# Side-chain changes in a nanobody against a bacterial HMA domain

The target was an HMA (heavy-metal-associated) domain-containing protein from a Bacteroidota bacterium, and the binder was a nanobody.

Target sequence: MKNKIIIIALLFSGFTSAFTNKSFASVIGGKEKAVIQTSAMCGECQEKIEGAVKILDGIKSVDLNLDNKKLTVVFNPTLISLAQIKTAISAVGYDADEVKANGEAYNNLPKCCKKDGHE

Starting nanobody: QVQLVESGGALVQPGGSLRLSCAASGFIIKFNVVRWYRQAPGKEREWVAGMIGLNGVSSYEDSVKGRFTISRDDARNTVYLQMNSLKPEDTAVYYCNVNVGGPYWGQGTQVTVSS

Co-folded model of the target and the binder:
């Protein structure tokens, strides 16, 4: 019954490198920091991504850097998971690391927020 | 051309219920974050609830948790706020809000909870 464990997979988090900060989060307890690569292109993208993540229960801060498209998020992992944060970003039309943007949401983005909208 | 129109505000007794509507045009609620705010007389506008349209994840201000529920109807492009167990402290003008290339607000709907 409690063999879930095997979570094996976990170990495999396959993290080619543990610099994804999972260990750091464990030390902090109810507070974890993560950096998520997004597909943000402009200030409007920043507003949509940050806005979607900010309303989630358990989020303490968000800061999207448009220069490198990375979202820094601080959150309480007992209230919300990193996967749920990534899903929220996808739901408003943006990639979040391995989680691809929802196709319909992406198609409804303004042109400046799409890959070929740089004019 | 982005427009939000709130309706459903009324005078109710303490303990009563109301459902507010926010009809949207010029954008699709399903792909956006839609929020409810309220402003009581002499106070600043405060956040009440929000929802990520597509996945339905919702969040609430602590004082309304368990009493208020945000929902949506995609066919009508409308967001609702079901308000139960209303208290005099819930008296305010209620606004819906979306940020689609900038913030947009409706004109508000008055809720008055009076004994």
């Amino acid at each position: 019954m409690k063999n879930k464990i095997i979570i094996i997979a976990l170990l495999f988090s396959g993290f080619t490198s543990a610099f994804t900060n999972k260990s750091f989060a464990s030390v902090i307890g109810g507070k974890e920091k993560a950096v998520i690569q997004t597909s943000a292109m402009c200030g409007e993208c920043q507003e949509k991504i940050e806005g979607a993540v900010k309303i989630l229960d358990g989020i303490k801060s968000v800061d999207l850097n448009l220069d490198n498209k990375k979202l820094t998020v601080v959150f309480n992992p007992t209230l919300i998971s990193l996967a749920q944060i990534k899903t929220a970003i996808s739901a408003v039309g943006y990639d979040a690391d391995e989680v691809k943007a929802n196709g319909e949401a992406y198609n409804n983005l303004p042109k400046c927020c799409k890959k070929d909208g740089h004019e | 051309q982005v427009q939000l129109v709130e309706s459903g505000g009324a005078l109710v007794q303490p303990g009563g219920s109301l459902r507010l509507s926010c009809a949207a045009s010029g954008f699709i609620i399903k792909f956006n974050v839609v929020r409810w705010y309220r402003q009581a007389p002499g106070k600043e506008r405060e956040w009440v609830a929000g929802m990520i349209g597509l996945n339905g994840v919702s969040s609430y201000e602590d004082s309304v948790k368990g009493r208020f529920t945000i929902s949506r109807d995609d066919a009508r492009n409308t967001v609702y706020l079901q308000m139960n167990s209303l208290k005099p402290e819930d008296t305010a003008v209620y606004y819906c809000n979306v940020n689609v290339g900038g913030p947009y607000w409706g004109q508000g709907t008055q809720v008055t909870v009076s004994s």

The site spanned several target helices and neighbouring loops, with a hydrophobic patch around Ala52, Ile55 and Ala88 flanked by charged residues such as Lys48 and Glu104. Numbering runs sequentially along each chain, without an antibody scheme.

All structures and binding outcomes here came from computer prediction, and none was measured in an experiment. Each variant was made from, and compared with, the best design so far, called the baseline.

## I29V, K30R, F31Y and V100L

In the nanobody's CDR1, Ile29 had no stable contact, Lys30 formed a salt bridge with target Glu104, and Phe31 rested against target Glu104, Ala105 and Asn108. Val100 in CDR3 grazed target Glu44.

With all four changed, predicted binding was stronger, and this variant became the baseline. Arg30 kept the salt bridge, while Tyr31 kept the packing and added a hydrogen bond to Glu104. Val29 stayed uninvolved, Leu100 made only glancing contacts, and nanobody Val57 left target Leu56. No single change could be credited.

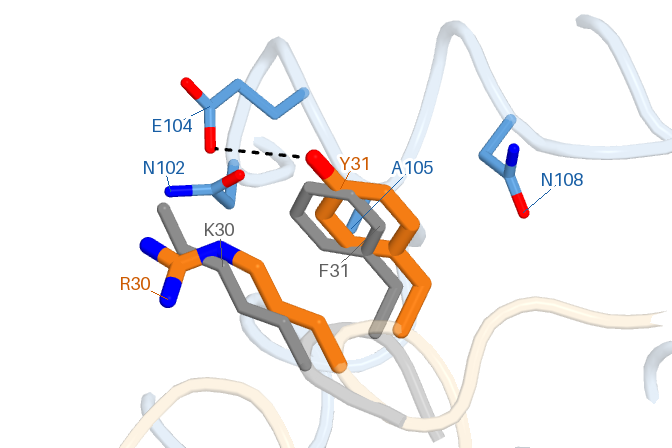
F31Y and K30R beside target Glu104, Ala105 and Asn108, with old side chains gray, new ones orange and target residues blue. Each close-up shows one of several predicted models, with close polar atoms joined by dashes; the text counts only contacts that most of the models share.

## I52V

Ile52 in CDR2 lay against target Ala52, Ile55 and Ala88. Shortening it to valine was predicted to weaken binding greatly, and the model could not place the nanobody reliably. Valine is just one carbon smaller, which suggested that this patch needed the full reach of isoleucine.

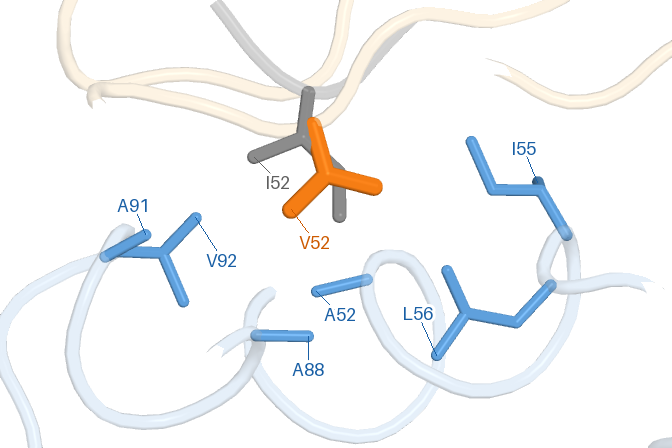
I52V with target Ala52, Ile55, Leu56 and Ala88.

## R30S, N32T, R35K and N99H

Nanobody Arg30 paired with target Glu104, and Asn32 hydrogen-bonded to target Lys48. Arg35 brushed target Gly51 and Ile55, as Asn99 did Glu47.

This variant was expected to be a far weaker binder and had no dependable binding geometry. Serine cannot form a salt bridge, and threonine may have been too short to reach Lys48, but the four effects could not be separated.

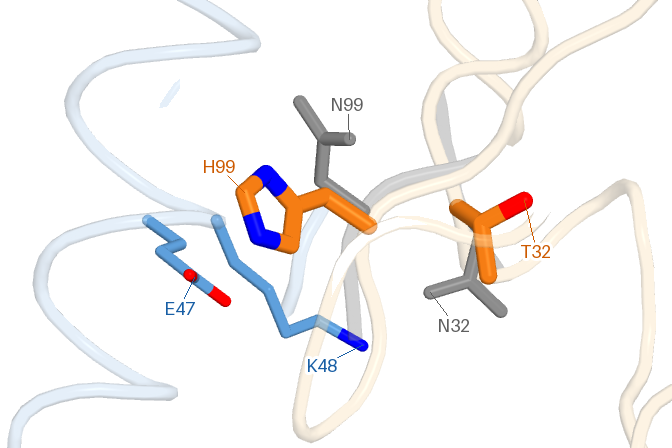
N99H and N32T near target Glu47 and Lys48, overlaid on the baseline pose.

## G50T, N55I, S59Y and L100F

Ser59 in CDR2 hydrogen-bonded to the backbone of target Ile55. The other nanobody residues made only light contact: Gly50 with target Ile55, Asn55 with Thr87 and Ala91, and Leu100 with Glu44, Glu47 and Lys48.

The predicted effect was strongly negative, leaving the complex's arrangement uncertain. Added bulk at positions 50 and 59 may have crowded target Ile55, although neither change was tried alone.

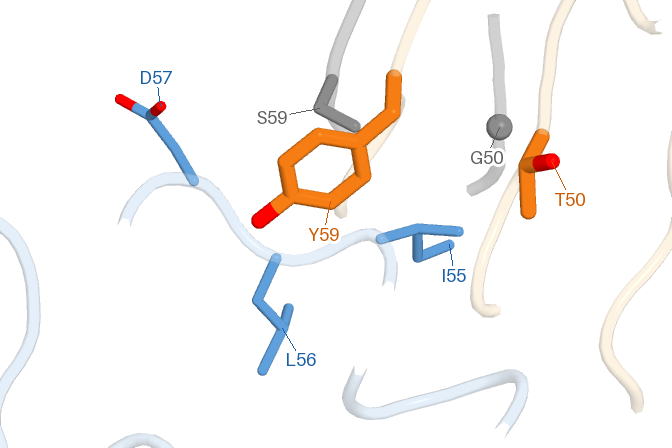
S59Y and G50T beside target Ile55, Leu56 and Asp57.

## I28Y, R35S, N99W and L100I

All four nanobody residues sat at the fringe of the interface: Ile28 by target Asn108, Arg35 by Gly51 and Ile55, Asn99 by Glu47, and Leu100 by Glu44, Glu47 and Lys48.

Predicted binding was about the same, so the baseline stayed. Trp99 leaned on Glu47, while the other new side chains remained marginal. Nanobody Tyr31 gained a backbone hydrogen bond to Lys48, and framework Trp47 met target Ile55 as Ile52 lost it. Either these positions were tolerant or gains and losses cancelled.

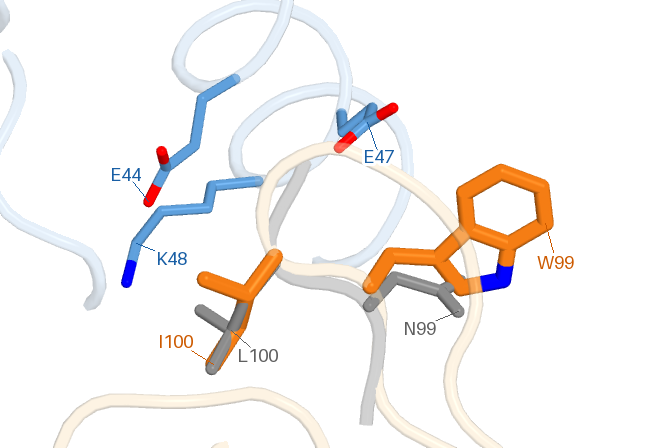
L100I and N99W near target Glu44, Glu47 and Lys48.

## I52P and G101N

Nanobody Ile52 covered target Ala52, Ile55 and Ala88, and the backbone of Gly101 in CDR3 hydrogen-bonded to target Glu47.

Together the changes were predicted to weaken binding severely, and no trustworthy complex emerged. Proline shortens the side chain and constrains the backbone, so it probably disrupted the packing that valine had also failed to preserve. G101N may have contributed.

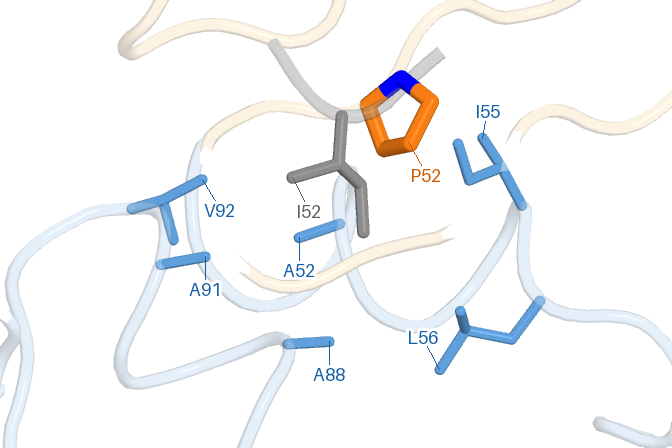
I52P with target Ala52, Ile55 and Ala88, superimposed on the baseline pose.

## V33R

Val33 in CDR1 nestled against target Ala52 and Ile55. With arginine there, predicted binding was much weaker and the nanobody's position became unreliable. A long, charged side chain was probably hard to accommodate on this close-fitting, nonpolar surface.

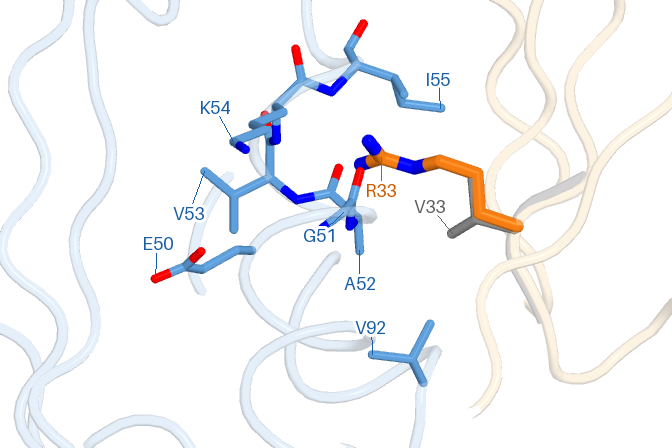
V33R by target Gly51, Ala52 and Ile55, laid onto the baseline pose.

## Y31L, R35K, S59H and G102S

Nanobody Tyr31 hydrogen-bonded to target Glu104 and lay along Glu104, Ala105 and Asn108, while Arg35 skimmed Gly51 and Ile55. Ser59 hydrogen-bonded to the target backbone at Ile55, and the Gly102 backbone to target Glu47.

The variant was expected to be a much weaker binder, with no well-defined pose. Losing the flat ring at 31 or enlarging the small residues at 59 and 102 could each have been responsible.

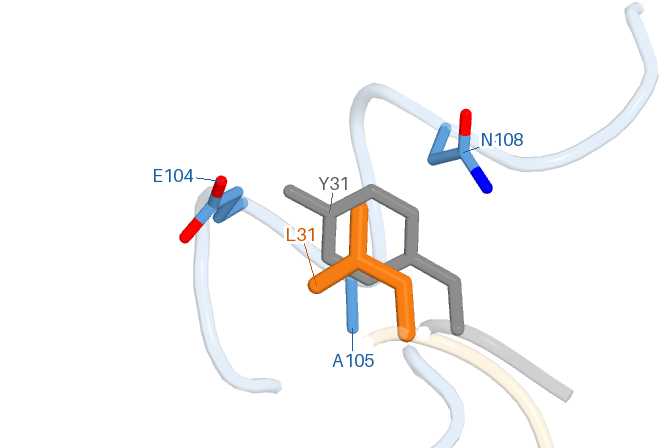
Y31L beside target Glu104, Ala105 and Asn108.

## Y31F

This change removed the hydroxyl from nanobody Tyr31, which hydrogen-bonded to target Glu104 and whose ring lay against Glu104, Ala105 and Asn108.

The predicted effect was essentially neutral, and the baseline was kept. Phe31 lost the hydrogen bond but retained the packing, so the ring appeared to matter more than the hydroxyl. Hydrogen bonds near a surface often add little because water offers similar ones.

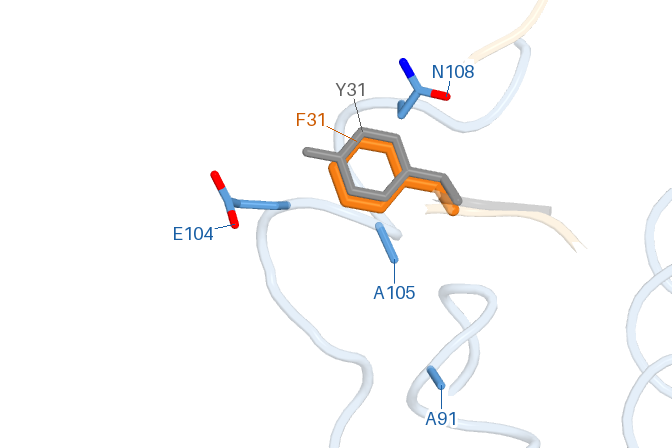
Y31F with target Ala91, Glu104, Ala105 and Asn108.

## I28T, Y31F, V33I and G102R

In the nanobody, Ile28 just reached target Asn108, Tyr31 engaged Glu104, Ala105 and Asn108, and Val33 touched Ala52 and Ile55. The Gly102 backbone hydrogen-bonded to target Glu47.

Predicted binding was weaker. Thr28 remained peripheral, Phe31 kept its packing and made a backbone hydrogen bond to Lys48, and Ile33 spread onto target Gly51 and Val92. Arg102 found no lasting partner, and both CDR3 backbone bonds to Glu47, from positions 101 and 102, disappeared. Since Y31F alone was neutral, a disturbed CDR3 or crowding at 33 seemed likelier causes.

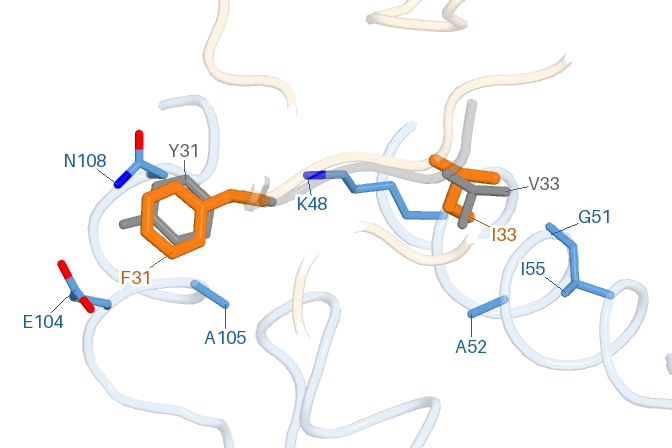
Y31F and V33I with target Lys48, Ala52, Ile55 and Glu104.

## N32K, V33I, N55D and G102A

Nanobody Asn32 and the Gly102 backbone hydrogen-bonded to target Lys48 and Glu47, respectively. Val33 sat on target Ala52 and Ile55, and Asn55 grazed Thr87 and Ala91.

The predicted effect was sharply negative, and the model settled on no convincing complex. Lysine at 32 may have repelled Lys48. This variant also shared V33I and the loss of Gly102 with the previous one, so the cause remained open.

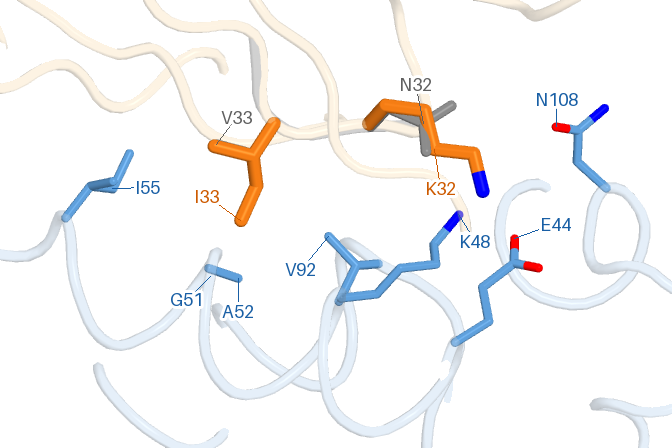
V33I and N32K near target Lys48, Ala52 and Ile55, overlaid on the baseline pose.

## V33T

Threonine replaced nanobody Val33, which contacted target Ala52 and Ile55. This was predicted to weaken binding drastically, and no reliable pose remained. Threonine has nearly valine's shape but swaps a methyl for a hydroxyl, so the likely cost was burying a polar group without a partner.

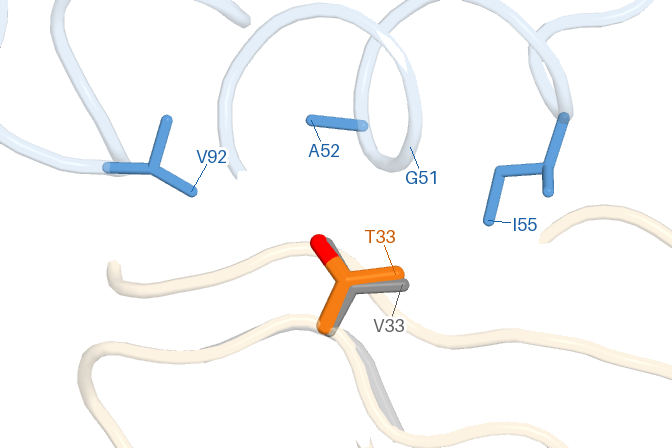
V33T beside target Gly51, Ala52, Ile55 and Val92.

## R35Y and G53V

Nanobody Arg35 made only slight contact with target Gly51 and Ile55, and Gly53 in CDR2 had no persistent contact.

This variant was expected to be a stronger binder and became the baseline. Tyr35 lay against Gly51 and Ile55 and hydrogen-bonded to the Gly51 backbone, while Val53 stayed off the target. Glycine leaves a helix's backbone exposed, which plausibly suited a flat ring tipped with a hydroxyl, though Val53 could have helped by shaping CDR2. The predicted gain came despite losing the Arg30–Glu104 salt bridge, Val33's contact with Ile55 and Gly101's bond to Glu47.

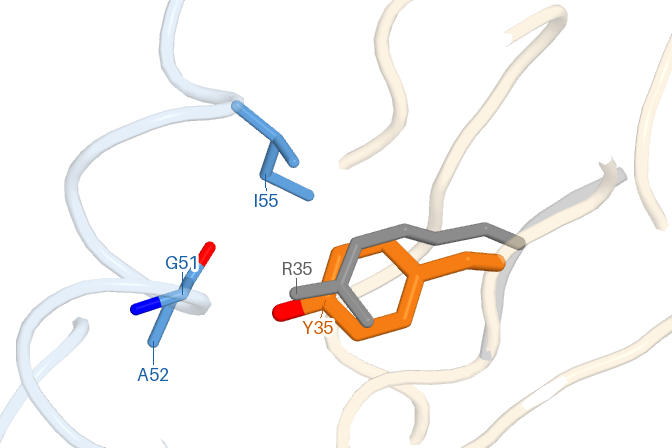
R35Y with target Gly51, Ala52 and Ile55.

## L100H

In the new baseline, Leu100 in CDR3 had no consistent contact with the target. Histidine there was predicted to strengthen binding, and the change was carried forward. His100 settled against Pro110 in a target loop. Aromatic rings often pair well with proline, which probably explained the gain.

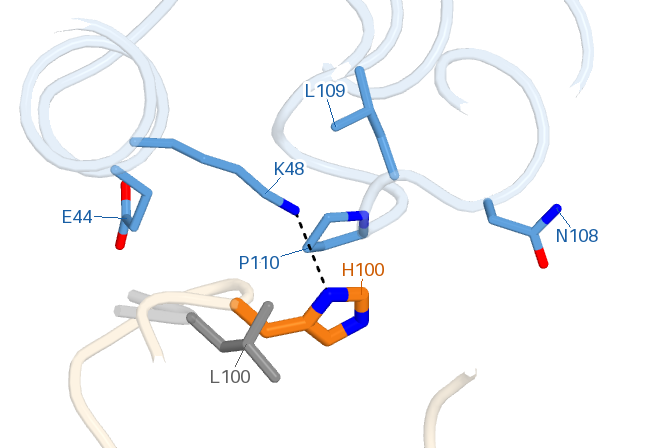
L100H near target Lys48, Asn108, Leu109 and Pro110.

## N32L and L54F

Nanobody Asn32 hydrogen-bonded to target Lys48, and Leu54 in CDR2 rested on target Ala91 and Asn102.

The predicted effect was negative. Leu32 could only brush Lys48, while Phe54 kept leucine's partners and the Gly101 backbone gained a hydrogen bond to target Glu44. Losing the polar link to Lys48 was a plausible cause, but the larger residue at 54 may also have fitted poorly.

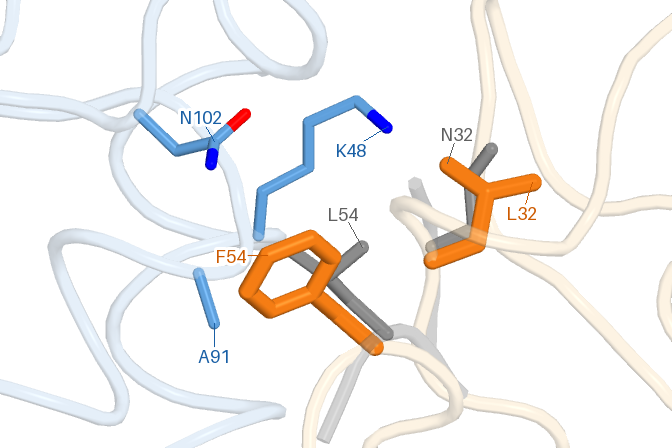
L54F and N32L with target Lys48, Ala91 and Asn102.

## Y31I and L54F

Nanobody Tyr31 lay along target Glu104, Ala105 and Asn108 and hydrogen-bonded to Glu104, while Leu54 touched target Ala91 and Asn102.

Predicted binding was far weaker. Ile31 kept the same packing partners but traded the Glu104 hydrogen bond for a backbone bond to Lys48, and Phe54 again retained leucine's contacts. Nanobody Arg30 regained its salt bridge, while His100 lost Pro110. These shifts did not fully explain so large a drop, and the loss of the ring could not be separated from L54F.

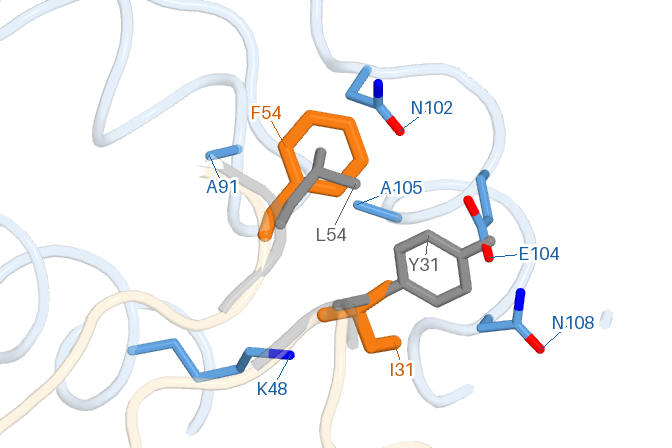
Y31I and L54F with target Ala91, Asn102, Glu104 and Asn108.

## The final design and what the predictions favor

The best design overall was the L100H variant, which differed from the start by I29V, K30R, F31Y, R35Y, G53V and V100H. Its interface was modelled with confidence, and it was expected to be a far stronger binder than the starting nanobody.

Final nanobody: QVQLVESGGALVQPGGSLRLSCAASGFIVRYNVVYWYRQAPGKEREWVAGMIVLNGVSSYEDSVKGRFTISRDDARNTVYLQMNSLKPEDTAVYYCNVNHGGPYWGQGTQVTVSS

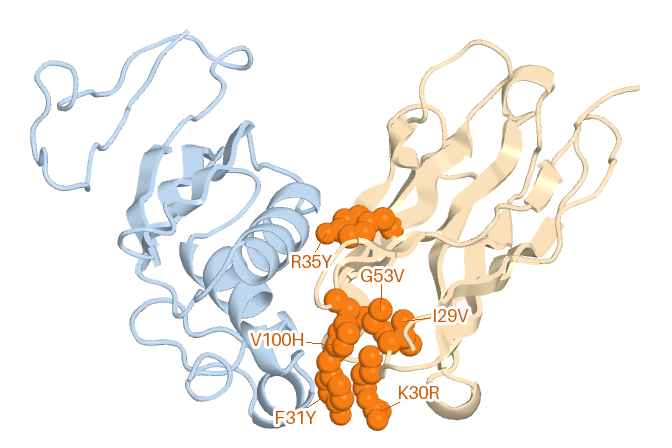
The final complex, with the target pale blue, the nanobody pale orange and side chains that differ from the start as orange spheres.

The predictions favored a closely fitted hydrophobic centre: nanobody Val33 on target Ala52, and Ile52 on target Ala52 and Ala88. Nanobody Trp47 covered target Ile55, and Leu54 met Ala91 and Asn102.

Around that centre they favored rings: tyrosine or phenylalanine at 31 against target Glu104, Ala105 and Asn108, histidine at 100 against Pro110, and tyrosine at 35 over Gly51 and Ile55, though the last was tried only with Val53. Small polar residues, Asn32 and Ser59, supplied hydrogen bonds to target Lys48 and the Ile55 backbone. The salt bridge from position 30 appeared dispensable.

The clearest things to avoid were a polar or charged side chain at 33 and a shorter one at 52. On weaker evidence, from combined changes only, the predictions also disfavored aliphatic residues at 31, larger residues at 54 or 59, and replacing Asn32 or Gly102.